The target is peptidyl-tRNA hydrolase.

Target sequence: MEENIKQVIIIRKDLKMPKGKMVAQGSHASLGAILETMRRKELNKNSYELILDIEKHSDLDVWINGIFKKVCLYVNSESELTNIYNKAMEMKLPAYMTVDLGLTVFNGVKQKTAVAIGPAKGDKIDEITGNLKLL

Starting binder sequence: GEREEWRRLAAEAARLYREVARKHPGYLENPEGKPSEGATREELRRFARLYRAMLAEEDEDRRDDLYMQLYSAAEEAAARIPEEERRRRAQ

Modelled complex:
């Protein structure tokens, strides 16, 4: 039986980001989890290619060719978000953490705002995030 | 001169920033924030206009829209200003 393949996006709800910012931060994490796995190939001084190598029947292959499932969850602290990211890395799951730099022009503090985990089998992701609530 | 105008604009932007942070603490993370010296006068005027609009706006959804405009402008400024200069500000 084929497992449900998904990506989860975890948002720091304690930061009380406006809806638009939450979407932007979560999107950054979701896309970042994919982009960071790509190879860069220089074509010339003005252009390059980003290449996503996809193994047939891999979780990535199934996910991008299926319903492209994403689930949005939340946490209420930086430590909880960081712990989730670290667990995903220890399990060797694709993962990306978004660090927000927007207000540093006003002496703002860089904030860890979101994490994406996957695409991967849902049972594996649930070991890390199964107790989290939907956003 | 231009330097004195910059200081006047920066002081006004900082004052408005603190007002927004006090009135609506969820939008801004550092209530003692002040503009980077790398910000341009035009950026400071834009920040001030957006802060004033946010202070005047009673509807949360419209105020959130104004915040997203401010955030976008701040990201543009941050991308233009070298990271080293931004780090000195944060310290």
């Amino acid at each position: 039986m084929e497992e449900n393949i998904k990506q989860v996006i975890i948002i720091r709800k304690d930061l009380k980001m406006p809806k638009g910012k939450m979407v932007a931060q979560g999107s950054h994490a979701s896309l970042g989890a994919i982009l960071e796995t790509m190879r860069r190939k220089e074509l010339n001084k003005n252009s390059y290619e980003l290449i996503l190598d996809i193994e047939k029947h891999s979780d990535l292959d199934v996910w991008i060719n299926g319903i492209f499932k994403k689930v949005c969850l939340y946490v209420n602290s930086e430590s909880e978000l960081t712990n989730i990211y670290n667990k995903a890395m220890e399990m060797k799951l694709p993962a990306y953490m978004t660090v927000d730099l927007g207000l540093t022009v006003f002496n703002g503090v860089k904030q860890k705002t979101a994490v994406a985990i996957g695409p991967a089998k849902g049972d594996k992701i649930d070991e890390i995030t199964g107790n989290l609530k939907l956003l | 001169g231009e330097r004195e105008e910059w200081r006047r604009l920066a002081a006004e932007a900082a004052r408005l920033y603190r007002e927004v942070a006090r009135k609506h603490p969820g939008y801004l993370e550092n209530p003692e924030g002040k503009p980077s010296e790398g910000a341009t006068r035009e950026e400071l005027r834009r920040f001030a206009r957006l802060y004033r609009a946010m202070l005047a706006e009673e509807d949360e959804d419209r105020r959130d829209d104004l915040y997203m405009q401010l955030y976008s402008a701040a990201e543009e400024a941050a991308a233009r200003i070298p990271e080293e200069e931004r780090r000195r500000r944060a310290q």

All structures and effects described here come from prediction, and no binding was measured.

What happens when the binder takes the substitutions Glu29 to Lys and Ala74 to Asp?

Prediction: The modelled interface improves, and this mutant becomes the working design. The starting binder cannot be placed with confidence. Now Lys29 hydrogen-bonds to the backbone of target Leu15, while Asp74, in helix 3, rests against target Leu103 and Val105 and hydrogen-bonds to the backbone of Thr104 and Val105. A carboxylate suits exposed backbone NH groups, though either substitution could be responsible.

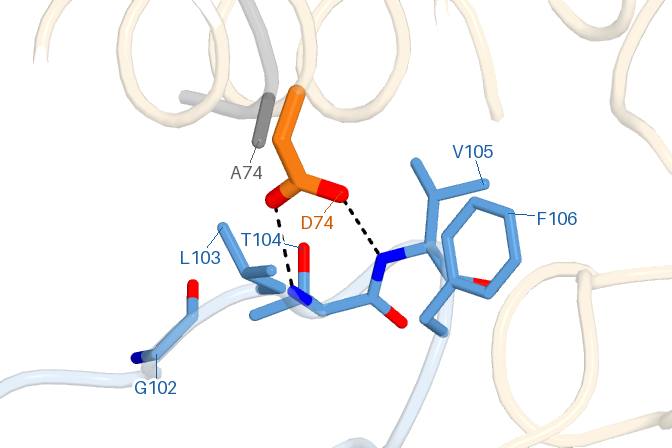
Ala74 to Asp beside target residues Gly102 to Phe106, with the old side chain gray, the new one orange and the target blue. In every panel, a dashed line is a polar contact in that particular model; the discussion ignores those that don't recur across predictions.

How does the binder fare with Tyr67 to Glu and Tyr71 to Leu?

Prediction: It is expected to bind more weakly, with no reliable placement. In the working design these helix 3 tyrosines cover target Pro18, Lys21 and Leu103 and hydrogen-bond to Lys21 and Asp100. Neither replacement combines a broad ring with a hydroxyl, which may explain the loss.

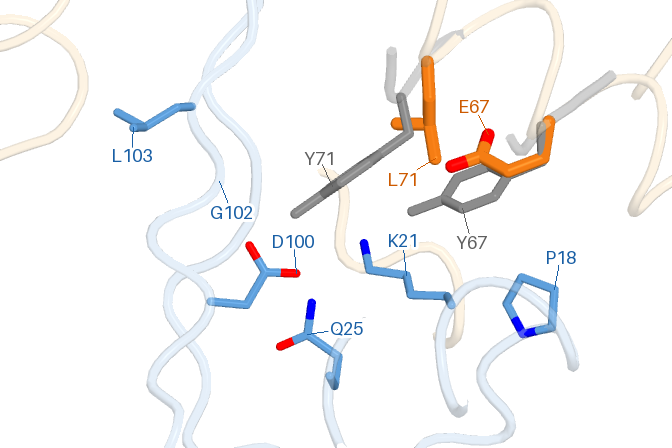
Tyr67 to Glu and Tyr71 to Leu near target Pro18, Lys21, Asp100 and Leu103.

What follows from Ser36 to Asp with Arg86 to Asp?

Prediction: Computed binding is weaker. Loop residue 36 keeps its packing and backbone hydrogen bond with target Val105. Position 86 loses a faint contact with target Thr104, and binder Arg89 loses its hydrogen bonds to the backbone of Thr104 and Val105. The added negative charge may draw Arg89 away.

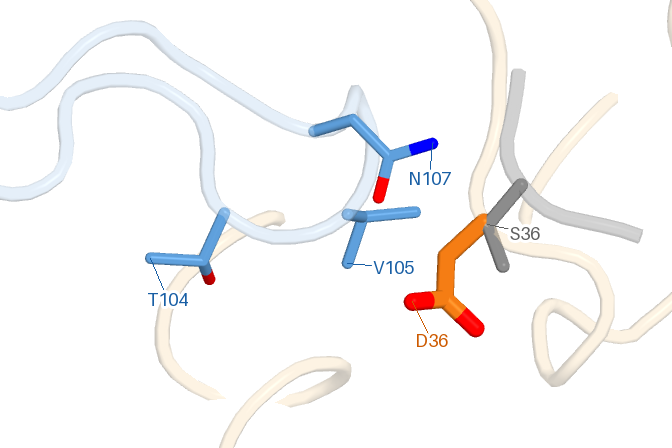
Ser36 to Asp beside target Thr104, Val105 and Asn107.

And if the substitutions are Pro35 to Glu and Ser36 to Ala?

Prediction: The modelled interface deteriorates sharply, and the binder's position becomes uncertain. Pro35 ordinarily lies against target Phe106, and Ser36 against Val105. Alanine can still make a backbone hydrogen bond, so losing proline's rigid, nonpolar ring is the likelier cause.

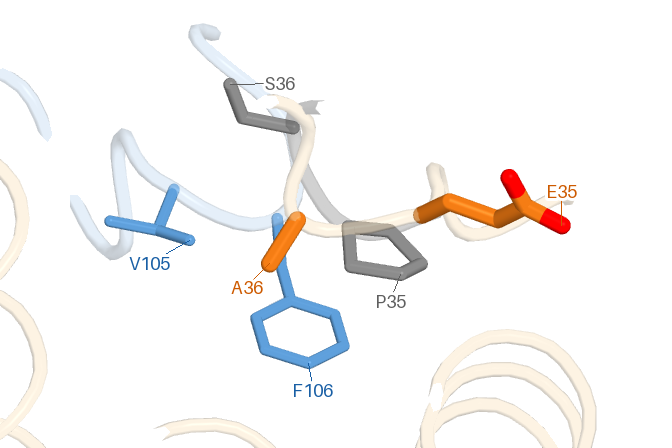
Pro35 to Glu and Ser36 to Ala, superimposed on the earlier pose, near target Val105 and Phe106.

What is the effect of Tyr17 to Leu and Met68 to Asp?

Prediction: This mutant is a poorer predicted binder, without a dependable pose. Tyr17 in helix 1 normally meets target Phe106, and Met68 in helix 3 spans target Pro18, Gly20 and Lys21. Both replacements are shorter and probably cover these surfaces less well.

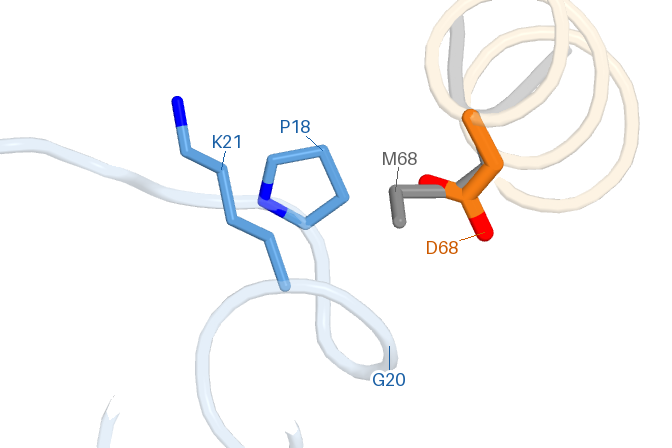
Met68 to Asp, superimposed on the earlier pose, near target Pro18, Gly20 and Lys21.

How do Leu28 to Ala and Asp74 to Asn affect the complex?

Prediction: The pair is computed to be very unfavorable, leaving the binding mode unresolved. Alanine lacks the reach that brings loop residue Leu28 against target Leu103. Asparagine keeps aspartate's shape but not its charge, which may weaken the hydrogen bonds to the backbone of target Thr104 and Val105.

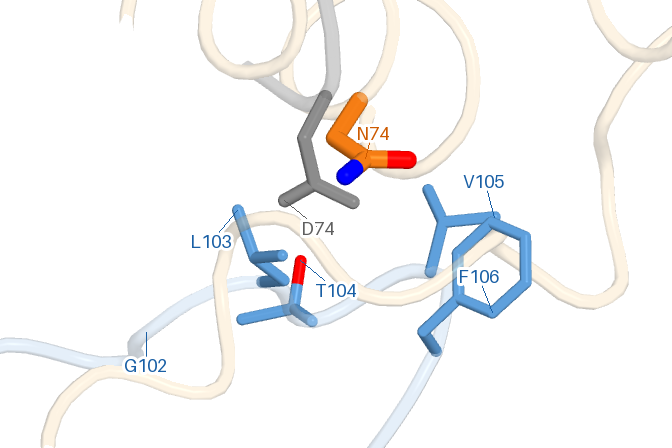
Asp74 to Asn, superimposed on the earlier pose, beside target residues Gly102 to Phe106.

What comes of Gly26 to Tyr with Met68 to Gln?

Prediction: Predicted binding is much weaker, and no pose is trustworthy. Gly26 only grazes target Leu15 and Lys16, so a ring here enters a lightly used area. Glutamine resembles methionine in length, but its polar tip may sit poorly by target Pro18 and the hydrocarbon stem of Lys21.

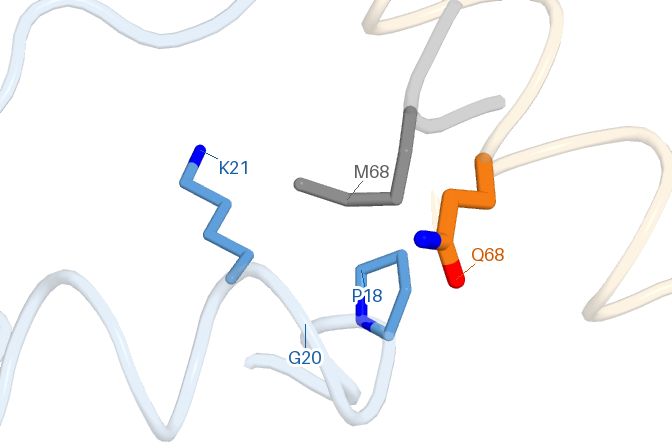
Met68 to Gln near target Pro18, Gly20 and Lys21.

What about Gly26 to Trp with Ser36 to Lys?

Prediction: The mutant is predicted to bind far more tightly and becomes the working design. Trp26 lies against target Lys16, where glycine offers almost nothing, and an indole is a good partner for a lysine side chain. Lys36 keeps serine's contacts with target Val105. Binder Ala78 gains contact with target Thr104, while Tyr67, Met68 and Arg89 give up some contacts. The tryptophan plausibly drives the gain, but it is not tested alone.

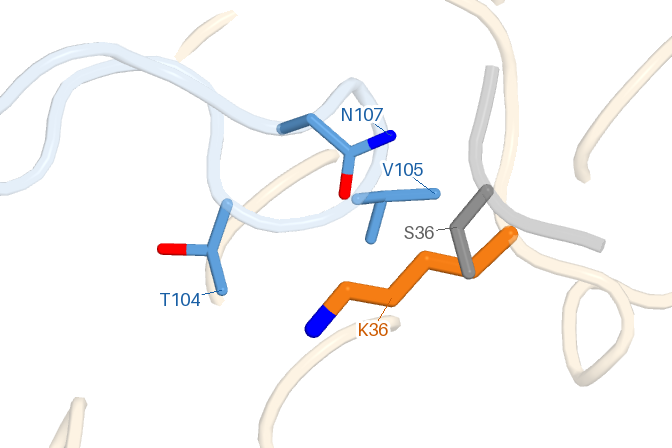
Ser36 to Lys beside target Thr104, Val105 and Asn107.

How does the binder respond to Phe47 to Leu and Asp74 to Ser?

Prediction: Modelled binding is far weaker, with no convincing placement. Phe47 in helix 2 normally contacts target Val105 and Phe106, and Asp74 holds the backbone of the same loop. Smaller side chains, one also losing its charge, probably loosen that hold at two points.

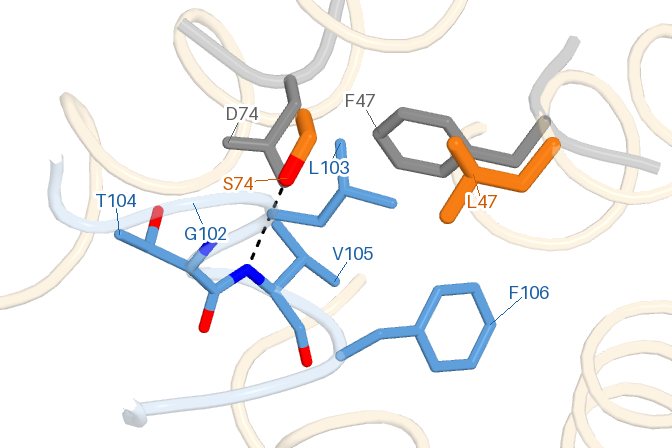
Phe47 to Leu and Asp74 to Ser beside target residues Gly102 to Phe106.

What if Phe47 to Leu is paired with Arg41 to Pro?

Prediction: This too is computed to be strongly unfavorable. Leu47 only brushes target Val105 and misses Phe106. Binder Leu70 also loses target Leu103, and Tyr71 its packing on target Asp100 and Gly102. Leucine seems too small, although proline at 41, which has no lasting target contact, could disturb helix 2.

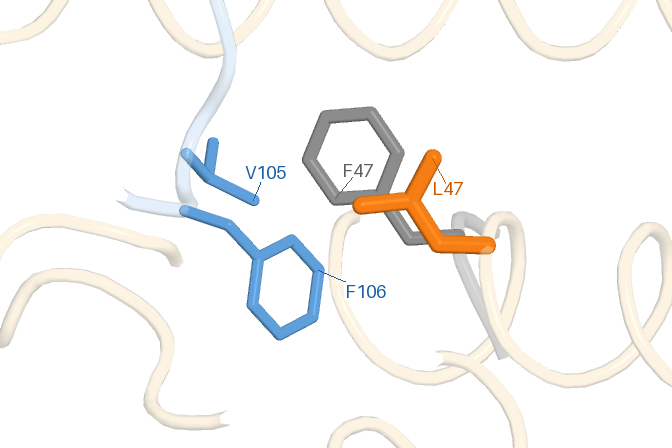
Phe47 to Leu near target Val105 and Phe106.

What results from Trp26 to Tyr and Tyr27 to Glu?

Prediction: The modelled interface deteriorates greatly. Residue 26 shifts from target Lys16 to Pro18. Glu27 trades a slight touch on Pro18 for a salt bridge with target Lys21, and binder Lys34 gains a hydrogen bond to target Asn107. However, binder Tyr67 loses its hydrogen bond to Lys21, and Lys29 leaves target Gln111. The salt bridge may simply displace an existing partner, and both mutants carrying Tyr26 fare badly.

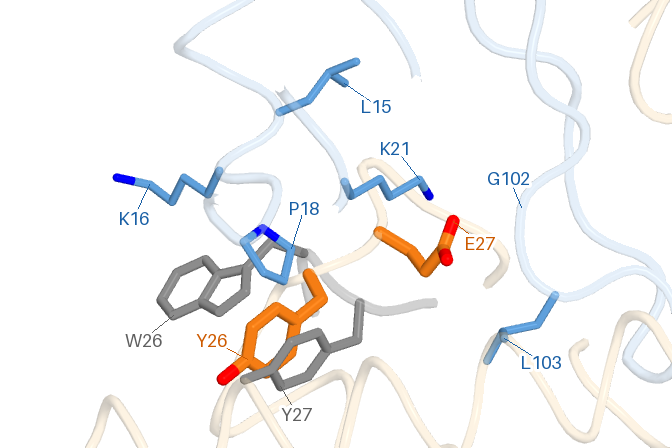
Trp26 to Tyr and Tyr27 to Glu near target Lys16, Pro18 and Lys21.

What do Ala39 to Val and Gln91 to Leu do?

Prediction: Predicted binding is weaker. Val39, in a loop, meets target Val105 more fully than alanine, while residue 91 still makes no lasting contact. Binder Tyr27, Lys36 and Asp74 gain contacts, but Asp74 loses its packing on Val105, and Tyr71 its packing on target Asp100 and Gly102. These mixed changes do not clearly explain the result.

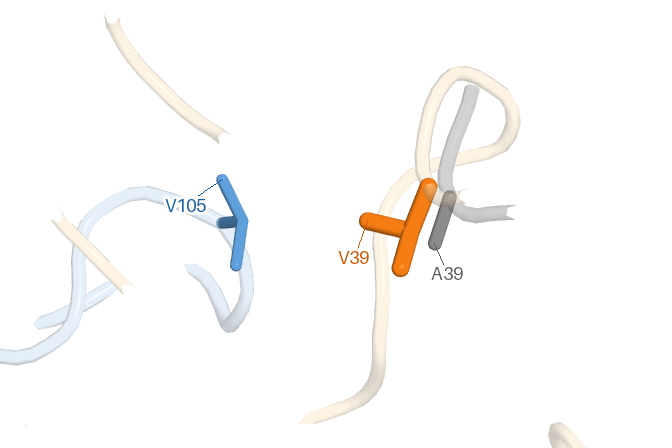
Ala39 to Val beside target Val105.

How does a mutant with Ala13 to Val and Tyr51 to Phe compare?

Prediction: It is a better predicted binder and becomes the working design. Both positions, in helices 1 and 2, keep contact with target Phe106. Residue 51 leaves target Leu103, which binder Tyr71 now meets. Extra methyl groups and one fewer hydroxyl probably give Phe106 a snugger, less polar pocket, though their shares are unknown.

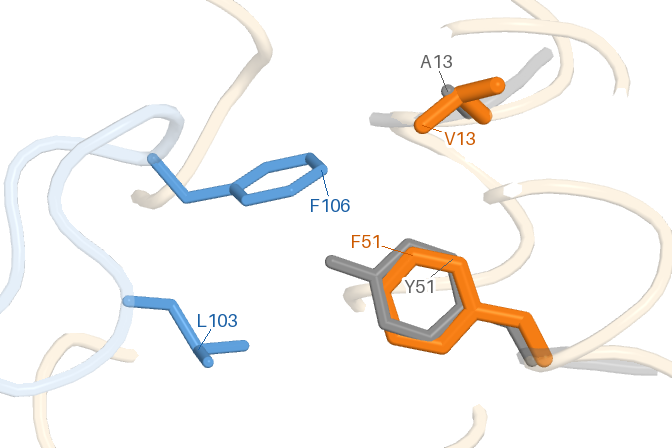
Ala13 to Val and Tyr51 to Phe near target Leu103 and Phe106.

What happens with Arg7 to Glu and Ala39 to Val?

Prediction: Computed binding is essentially unchanged, so the working design stands. Position 7 in helix 1 has no steady contact with either charge. Val39 gains packing on target Val105 as binder Asp74 loses it, suggesting an even exchange.

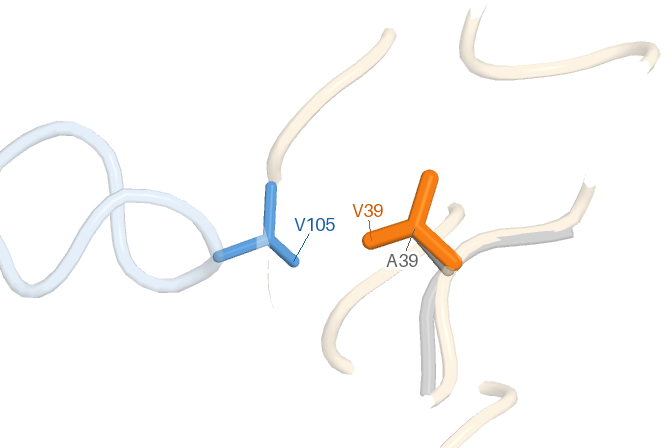
Ala39 to Val next to target Val105.

What about Arg41 to Leu with Ala79 to Leu?

Prediction: The pair is computed to be neutral and is not kept. Neither helical position engages the target before or after, so the added nonpolar surface has nothing there to cover.

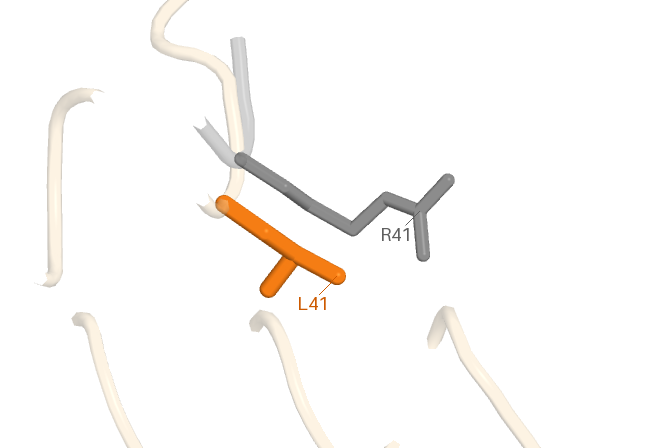
Arg41 to Leu, with no target residue close enough to draw.

What is the outcome of Tyr17 to Trp and Phe47 to Trp?

Prediction: The mutant is expected to bind much more weakly and cannot be placed reliably. Both original rings contact target Phe106, and Phe47 also meets Val105. Two indoles may overfill this pocket. Since mutants with leucine at either position also fare worse, matching its size appears to matter.

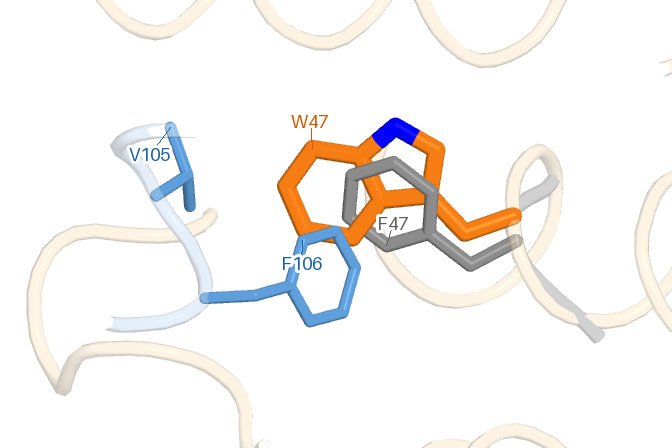
Phe47 to Trp near target Val105 and Phe106.

How does Ala39 to Val behave alongside Pro82 to Ala?

Prediction: The modelled interface is about as good as before, and the working design stays. Residue 82 has no steady contact in either form. Val39 again takes over packing on target Val105 from binder Asp74. Binder Lys36 and Asp74 gain hydrogen bonds to target Thr104, while Ala78 loses contact with it, apparently a rearrangement with no net benefit.

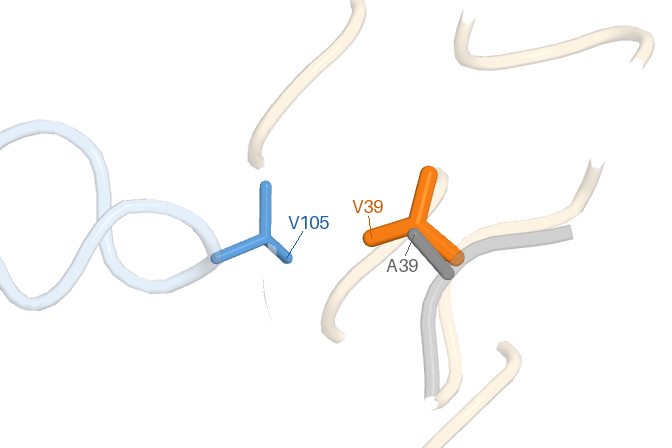
Ala39 to Val and the neighboring target Val105.

What follows from Met68 to Tyr and Tyr71 to Arg?

Prediction: Predicted binding is far weaker. Tyr68 only skims target Gly20, Lys21 and Ala24, and both it and binder Tyr67 lose target Pro18. Arg71 keeps target Leu103 and forms a salt bridge with Asp100, but replaces tyrosine's packing on Lys21 with a nearby like charge. Repulsion and lost packing probably outweigh the ion pair.

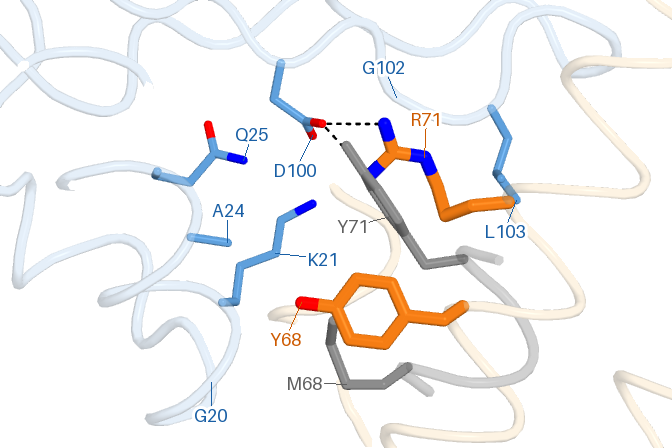
Met68 to Tyr and Tyr71 to Arg near target Gly20, Lys21, Ala24, Asp100 and Leu103.

The best design overall carries Ala13 to Val, Gly26 to Trp, Glu29 to Lys, Ser36 to Lys, Tyr51 to Phe and Ala74 to Asp. It is a far better predicted binder than the start, with a confidently modelled interface.

Final binder sequence: GEREEWRRLAAEVARLYREVARKHPWYLKNPEGKPKEGATREELRRFARLFRAMLAEEDEDRRDDLYMQLYSADEEAAARIPEEERRRRAQ

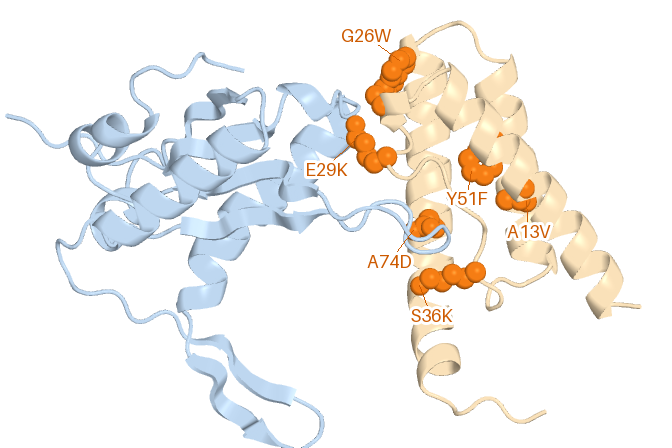
The final complex, with the target pale blue, the binder pale orange and side chains that differ from the start as orange spheres.

The predictions favor a binder that grips the target loop from Leu103 to Asn107. Target Phe106 wants a fitted, largely nonpolar pocket, here binder Val13, Tyr17, Pro35, Phe47 and Phe51, while binder Leu28 and Leu70 cover target Leu103. The loop's backbone wants hydrogen-bond partners, supplied by binder Asp74, Asn30 and the main chain of residue 36.

Beside this loop, the predictions favor tryptophan at binder position 26 against target Lys16, flexible nonpolar methionine at 68 over target Pro18 and Lys21, and tyrosines at 67 and 71 that both pack and hydrogen-bond around target Lys21 and Asp100.

Because substitutions come in pairs, individual preferences remain inferences. The predictions argue against shrinking or enlarging the rings at binder positions 17 and 47, neutralizing Asp74, putting polar residues at 68, placing positive charge beside target Lys21, or trading established packing for a salt bridge.